Fitting a helical minibinder to the transcriptional regulator SlyA

A surface that mixes acidic loops, exposed backbone and scattered hydrophobic side chains poses a demanding chemical problem. A binder must cover the nonpolar patches while giving partners to the charged and polar groups it pulls away from water. The site considered here, on the transcriptional regulator SlyA from Methanosarcinaceae, is such a surface, and the binder is a helical miniprotein of 93 residues. All structures and effects on binding described here come from a model's assessment of predicted interfaces, not from experiment.

The target sequence is: MIKKMDEKTLSKIILLSMERDALDNVIFEQTFQKKITGKFKELSKNQPMVIKIIGIEGEIMPSTLGKYTGMEKSSLTRMVDDLEKKGIVFRKTDPEDRRKVLVSLTEKGLDCYNRLSQITTDMAEEILQFVDDNDVENFMRSLETMVKIMRKIDARKSAGTR

The starting binder is: DLIEELKSIDFSNDPNYIIKVKQIFSRIKNKVYYEGVPIDEELVKEYEELKEILKEKADSLKDDPEKREEVIEVAEKYDRKFEALKEEYKKKQ

In silico complex, binder last:
Amino acid sequence: MIKKMDEKTLSKIILLSMERDALDNVIFEQTFQKKITGKFKELSKNQPMVIKIIGIEGEIMPSTLGKYTGMEKSSLTRMVDDLEKKGIVFRKTDPEDRRKVLVSLTEKGLDCYNRLSQITTDMAEEILQFVDDNDVENFMRSLETMVKIMRKIDARKSAGTR
Amino acid sequence: DLIEELKSIDFSNDPNYIIKVKQIFSRIKNKVYYEGVPIDEELVKEYEELKEILKEKADSLKDDPEKREEVIEVAEKYDRKFEALKEEYKKKQ
């Protein structure tokens, strides 16, 4: 028997999720875009996000990168092609499974990743410096819990898509 | 210097330790495939030293079994990838 969720709880999850998305965009994403303006002249708008994801993963299949970015396959392919032309990424077959192609950062790409990561850290410090330590701690714990739950949901979804 | 980078990571207090480990180990593959570095005795020795350091770091995490397991999983993944890379390189010889 499938558990029926309380409507009040479900409504609150949906409302809070929508509000969190809007606040995240205003507080973090828009601030990040302002901070990188003029600093990465060769990068298109979505390439910093792609570089950051590849750097976090170390290496990644294009299909997984597409899943994380929400980009259409053709748009992602063109973006990875452009990053490869710029010497920021490279593609090679996975020696463990030659049917798989993995995207990785070059040394130049890692340099870009490190600069983007420092900008992210600087931005987070600027935004959070006015928040007291207890609220910062609670914010961190809430994010840990949310991500842990979301990973479980993602794992069940992936197992069911066979 | 990948060895000094790995040694400098604070596995206990750096929340990005596993990302940095993944990046270091991926750069061995980048050296071979992108930079053209041969898989010779020098590269193998560098990789084996990185492995030893990672094992030592994992052993120092015995009081945090969740972190230790995460490090072990990454180590096993990259060990399989390096062995596959060596076999692929031998075929080209």

The binder meets the target with its second and fourth helices. On the second, Ile19 rests against target Ile56, and Gln23 hydrogen bonds to the backbone of target Gly55. Binder Arg27 and Lys29 form salt bridges with target Glu107 and Glu59, while binder Asn30 and Tyr34 lie against target Phe90. On the fourth helix, Arg80, Lys81, Ala84 and Leu85 face the target loop that carries Asp94, Pro95 and Glu96. Each round mutates the best design so far and is compared with it.

The first round makes Phe82Tyr in the binder's fourth helix, and the result is a predicted gain. The mutation adds a hydroxyl to an aromatic ring, but neither residue has a steady contact with the target, so the interface offers no direct explanation. An effect on the binder's own structure is possible. Tyr82 is carried forward.

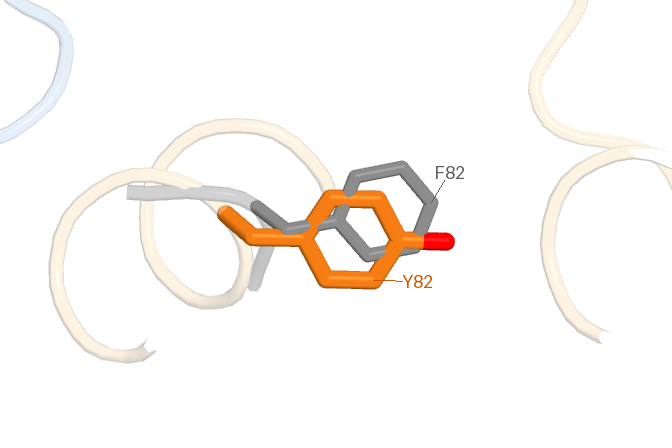
Phe82Tyr, with no target residue near enough to draw; in the close-ups the old side chain is gray, the new one orange and target residues blue. Dashes in these pictures mark polar contacts in a single prediction; the text goes by what most predictions agree on, which may be fewer bonds.

Round two tries Leu43Phe in the third helix, and this variant is predicted to bind better. Position 43 also stays clear of the target before and after. The larger ring might fill space between the binder's helices, though the contacts cannot confirm that. Phe43 joins Tyr82 in the best design so far.

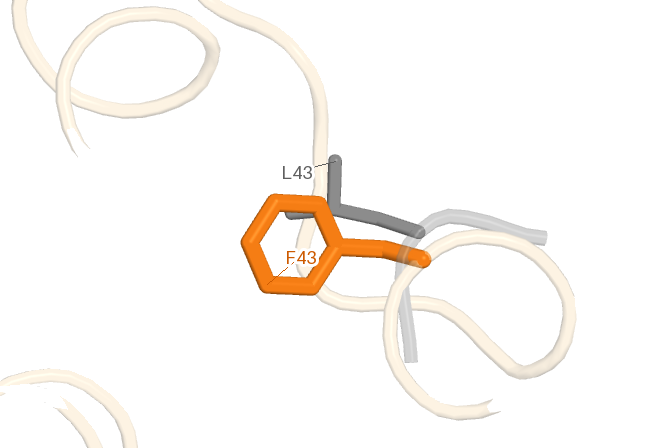
Leu43Phe, with no target residue close enough to appear.

In round three, Tyr33Phe in the second helix brings a predicted loss. In the best design so far, Tyr33 lies against target Lys92 and Pro95 and hydrogen bonds to the backbone of target Thr93. Phenylalanine keeps the packing but lacks the hydroxyl, and the hydrogen bond disappears. Because the two side chains differ by just that group, the bond is the likely source of the difference. Tyr33 stays.

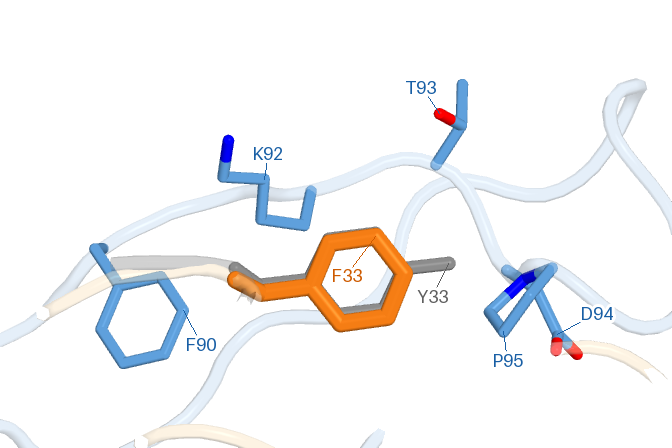
Tyr33Phe beside target Phe90, Lys92, Thr93, Asp94 and Pro95.

Round four moves one residue along with Tyr34Ile, which is predicted to bind worse. The tyrosine spans target Phe90 and Thr106, whereas the shorter, branched isoleucine reaches only Phe90. Being hydrophobic does not seem sufficient here, and the reduced coverage may be the cost. The mutation is dropped.

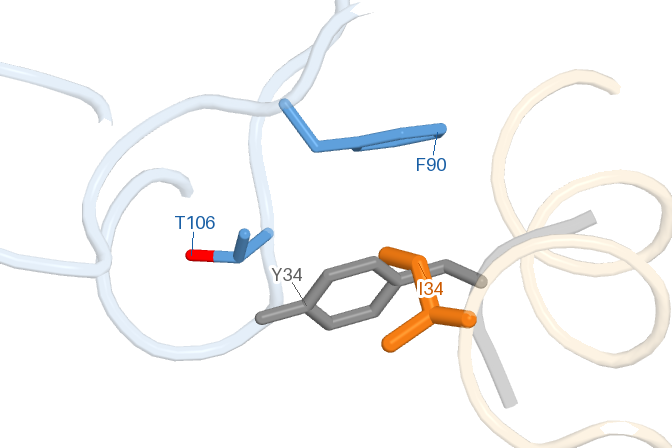
Tyr34Ile with target Phe90 and Thr106.

Ala84Ser, in round five, gives a predicted loss. Ala84 sits in the fourth helix against target Pro95 and Glu96. Serine touches only the proline and gains no hydrogen bond. A hydroxyl without a partner is probably a poor match for the nonpolar proline ring, and serine also favors helices less than alanine does. The design keeps Ala84.

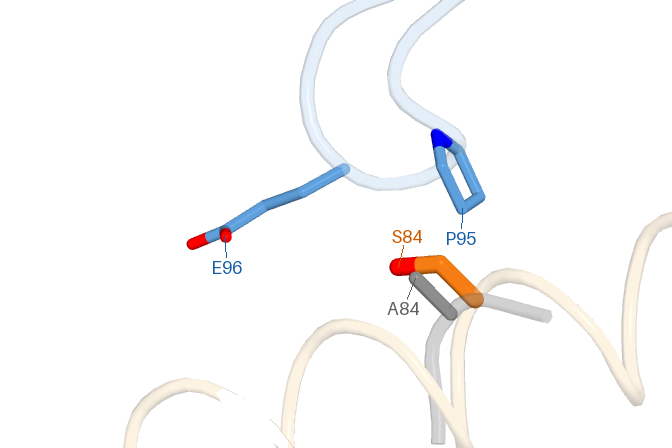
Ala84Ser next to target Pro95 and Glu96.

Round six tests Tyr33Glu, and the variant is predicted to bind far worse. Where tyrosine packed against target Lys92 and Pro95 and bonded to the Thr93 backbone, the glutamate variant yields no reliable binding arrangement to inspect. A carboxylate might seem a natural partner for the target lysine, but it gives up both the ring and the hydrogen bond donor, and it brings negative charge toward an acidic loop. Tyr33 is retained.

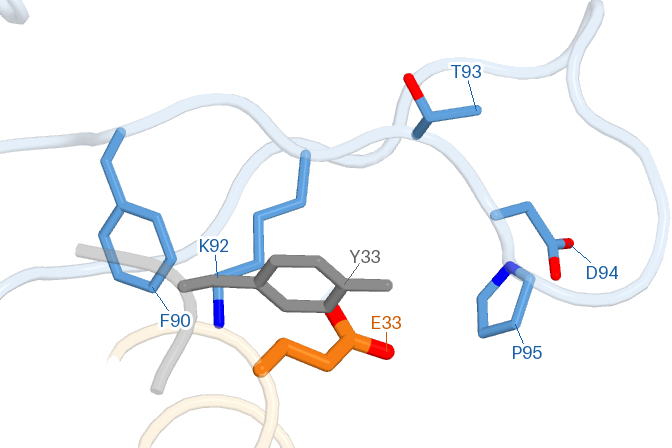
Tyr33Glu shown with target Phe90, Lys92, Thr93, Asp94 and Pro95.

A large predicted loss follows Lys29Tyr in round seven. Lys29, on the second helix, forms a salt bridge with target Glu59. With tyrosine there, the model cannot place the binder with confidence. The mutation removes a complementary charge and substitutes a rigid ring for a flexible chain, and either change could be responsible. It is not kept.

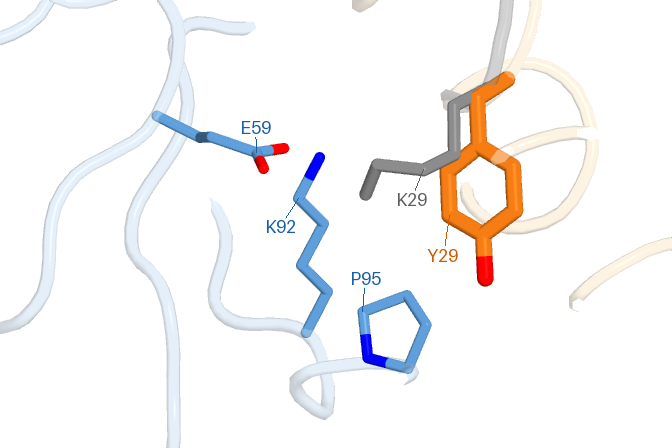
Lys29Tyr near target Glu59, Lys92 and Pro95.

Round eight introduces Ile19Met, also on the second helix, and predicted binding falls sharply. Ile19 makes a hydrophobic contact with target Ile56, while the methionine variant has no dependable docked position. Both side chains are nonpolar, so shape may be what counts, with compact isoleucine fitting better than long, flexible methionine. The old contact alone does not explain so large an effect. Ile19 remains.

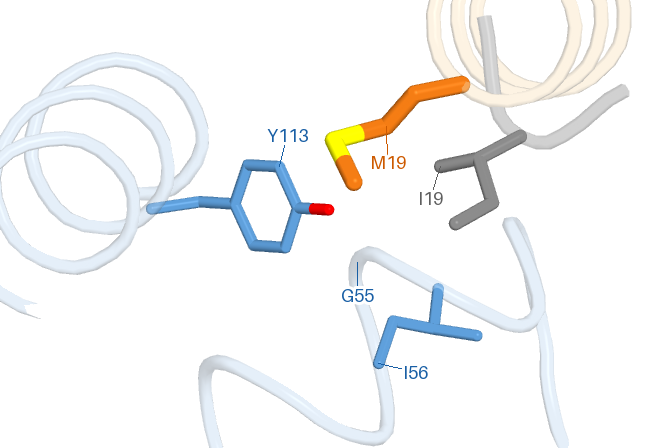
Ile19Met, laid onto the earlier design's pose, with target Gly55, Ile56 and Tyr113.

Round nine combines Ser26Ala/Tyr34Lys, for a predicted loss. Ser26, on the second helix, sits against target Gly58 and hydrogen bonds to its backbone. Alanine preserves the packing but not the bond. Lys34 still touches target Phe90 but gives up the tyrosine's contact with Thr106. Binder Gln23 gains some packing against target Gly55. Since both mutations remove an interaction, the loss cannot be assigned to either, and the pair is set aside.

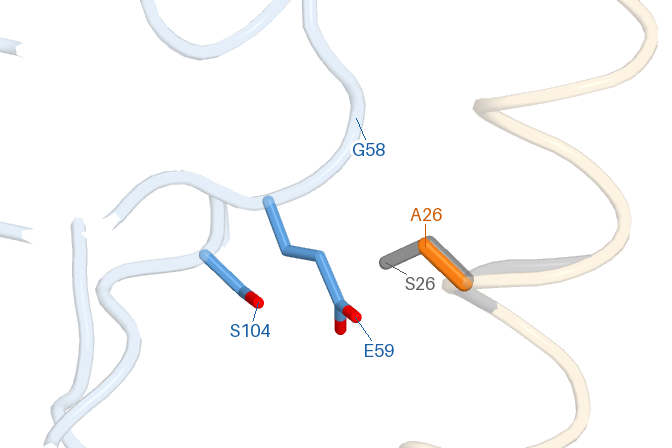
Ser26Ala with target Gly58, Glu59 and Ser104.

The variant in round ten, Tyr78His/Ala84Val, is predicted to bind better. Both positions lie in the fourth helix. Tyr78 was pressed against target Glu59, which the smaller histidine only grazes. Val84 keeps the contact with target Pro95, a suitable partner for its nonpolar side chain, and loses the one with Glu96. Nearby, binder Lys81 leaves Glu59, giving up that salt bridge, and settles against Pro95, while binder Ser26 gains hydrogen bonds to target Glu59 and Ser104. Less bulk at position 78 may let Glu59 engage the serine, although this round cannot separate the two mutations. Both are carried forward.

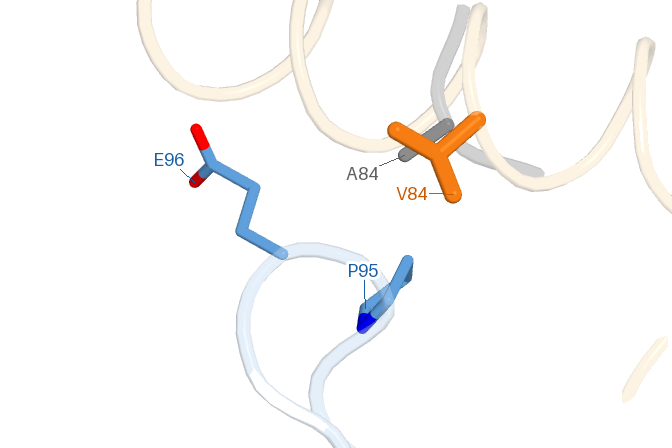
Ala84Val beside target Pro95 and Glu96.

Round eleven pairs Lys29Tyr/Val84Glu and produces a large predicted loss. The mutations remove the lysine that pairs with target Glu59 and the valine that rests on target Pro95, and no convincing complex emerges. A glutamate close to target Glu96 could be repelled. However, Lys29Tyr was already very damaging alone, so the result says little about Glu84. Neither is adopted.

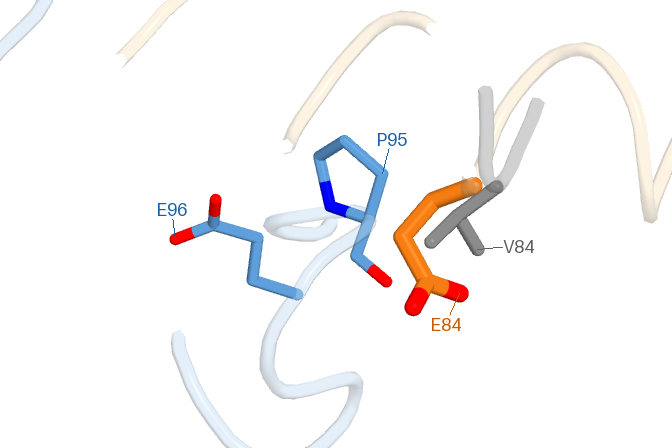
Val84Glu near target Pro95 and Glu96.

With Ser26Lys in round twelve, the binder is predicted to bind much worse. Ser26 now hydrogen bonds to the backbone of target Gly58 and to target Glu59 and Ser104, whereas the lysine variant leaves the binder's placement uncertain. A positive charge near Glu59 looks attractive on paper, but a site that suits a short hydroxyl probably has no room for so long a chain. Ser26 stays.

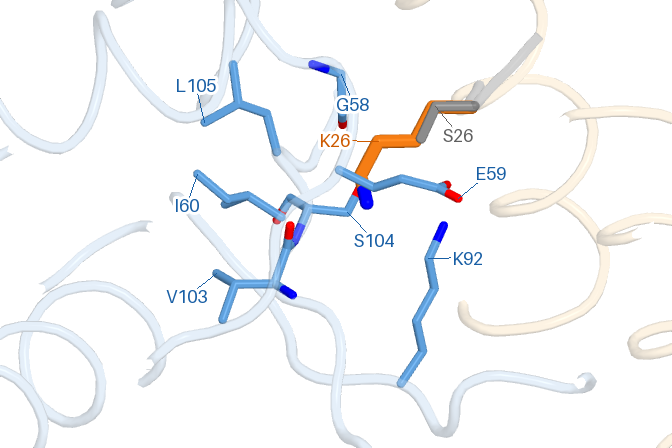
Ser26Lys, laid onto the earlier design's pose, among target Gly58, Glu59, Ile60, Lys92, Val103, Ser104 and Leu105.

Round thirteen makes Ser26Asn/Leu85Met, and the outcome is a predicted loss. Asparagine keeps the packing and backbone bond at target Gly58 but not the bonds to Glu59 and Ser104. In the fourth helix, Met85 fails to hold the contact that leucine made with target Pro95. The changes spread further: binder Lys22 leaves target Glu57, binder Lys29 loses its salt bridge, and binder Tyr33 loses its bond to target Thr93. Binder Lys81 regains its salt bridge with Glu59 and binder Gln23 packs against target Leu110, apparently without compensating. Either mutation could drive this rearrangement, and both are discarded.

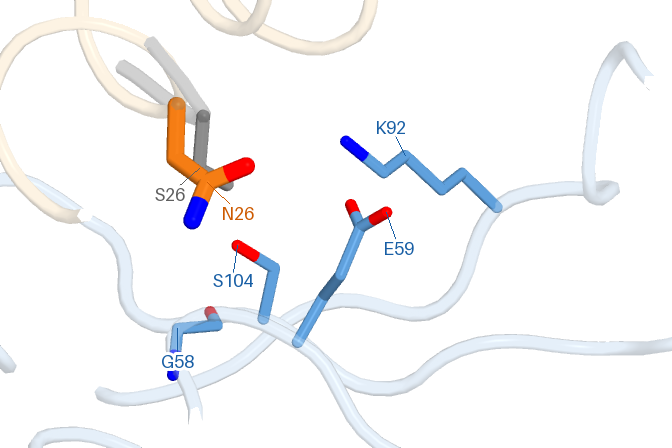
Ser26Asn with target Gly58, Glu59, Lys92 and Ser104.

In round fourteen, Tyr34Lys/Lys77Tyr delivers a predicted gain. Lys77, in the fourth helix, had no steady target contact, but Tyr77 lies against target Glu59 and hydrogen bonds to it, a good use of a ring tipped with a donor. Lys34 again keeps target Phe90 and loses Thr106. Elsewhere, binder Lys22 forms a salt bridge with target Glu57, binder Lys81 packs against target Leu102, and binder Glu35 no longer sits near the like charge of target Glu107. Binder Tyr33 loses contact with target Pro95. The new tyrosine is a plausible contributor, but neither mutation is tested alone. Both enter the best design so far.

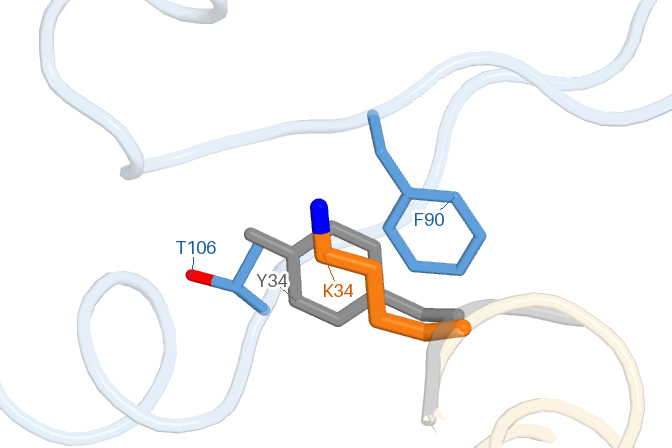
Tyr34Lys next to target Phe90 and Thr106.

Round fifteen applies His78Tyr, restoring the starting residue, and the predicted loss is large. Histidine just brushes target Glu59, and tyrosine makes only glancing contact with Glu57, Gly58 and Glu59. The telling changes are indirect. Binder Ser26 loses its hydrogen bonds to target Glu59 and Ser104, and binder Lys22 loses its salt bridge with target Glu57, although binder Tyr33 returns to target Pro95. This single mutation shows that histidine is preferred in the present background, and it supports the inference that the larger ring disturbs the polar network around Glu59. His78 is kept.

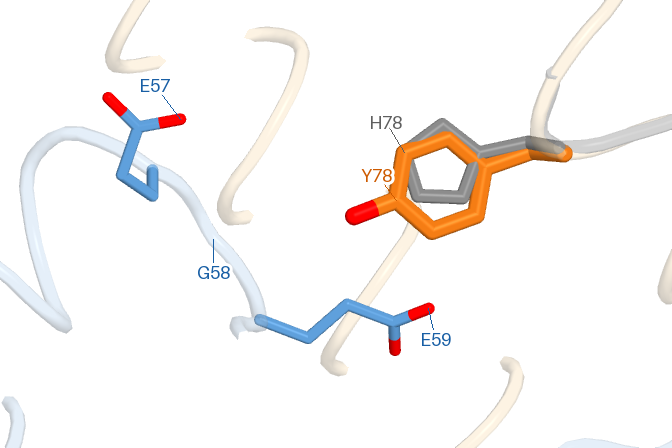
His78Tyr alongside target Glu57, Gly58 and Glu59.

The best design overall is the one from round fourteen, carrying Tyr34Lys/Leu43Phe/Lys77Tyr/Tyr78His/Phe82Tyr/Ala84Val. It is predicted to bind far better than the starting design, and its interface is modelled with confidence.

Its sequence is: DLIEELKSIDFSNDPNYIIKVKQIFSRIKNKVYKEGVPIDEEFVKEYEELKEILKEKADSLKDDPEKREEVIEVAEYHDRKYEVLKEEYKKKQ

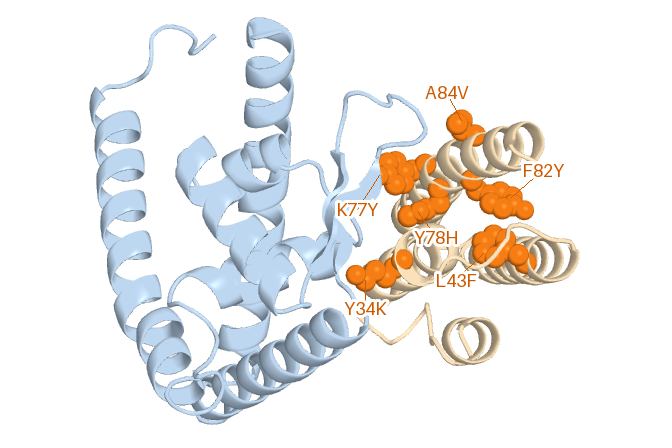
The whole final complex, with the target in pale blue, the binder in pale orange and the side chains that differ from the start as orange spheres.

For this target, the predictions favor a binder that satisfies the polar stretch from Glu57 to Glu59 without crowding it. On the binder, that means a small hydroxyl at Ser26, positive charges at Lys22 and Lys29, a hydrogen-bonding ring at Tyr77, and histidine rather than tyrosine at 78. Around that center, they favor a branched hydrophobe at Ile19 against target Ile56 and a tyrosine at 33, whose hydroxyl reaches the backbone of target Thr93. Binder Val84 and Leu85 provide nonpolar cover for target Pro95, and position 34 covers target Phe90, with lysine acceptable there alongside Tyr77. Binder Arg27, Arg80 and Lys81 complement target Glu107, Glu96 and Asp94, while binder Gln23 and Asn30 add hydrogen bonds, though none of these is tested by mutation. Away from the interface, Phe43 and Tyr82 are preferred for reasons the contacts do not reveal.

The predictions disfavor a long side chain at binder position 26, trading the charge at 29 for a ring, an acid or a ring without its hydroxyl at 33, methionine at 19, isoleucine at 34 and serine at 84. Throughout, the favored side chains suit both the chemistry of the target and the space it leaves, and they allow neighboring hydrogen bonds to form.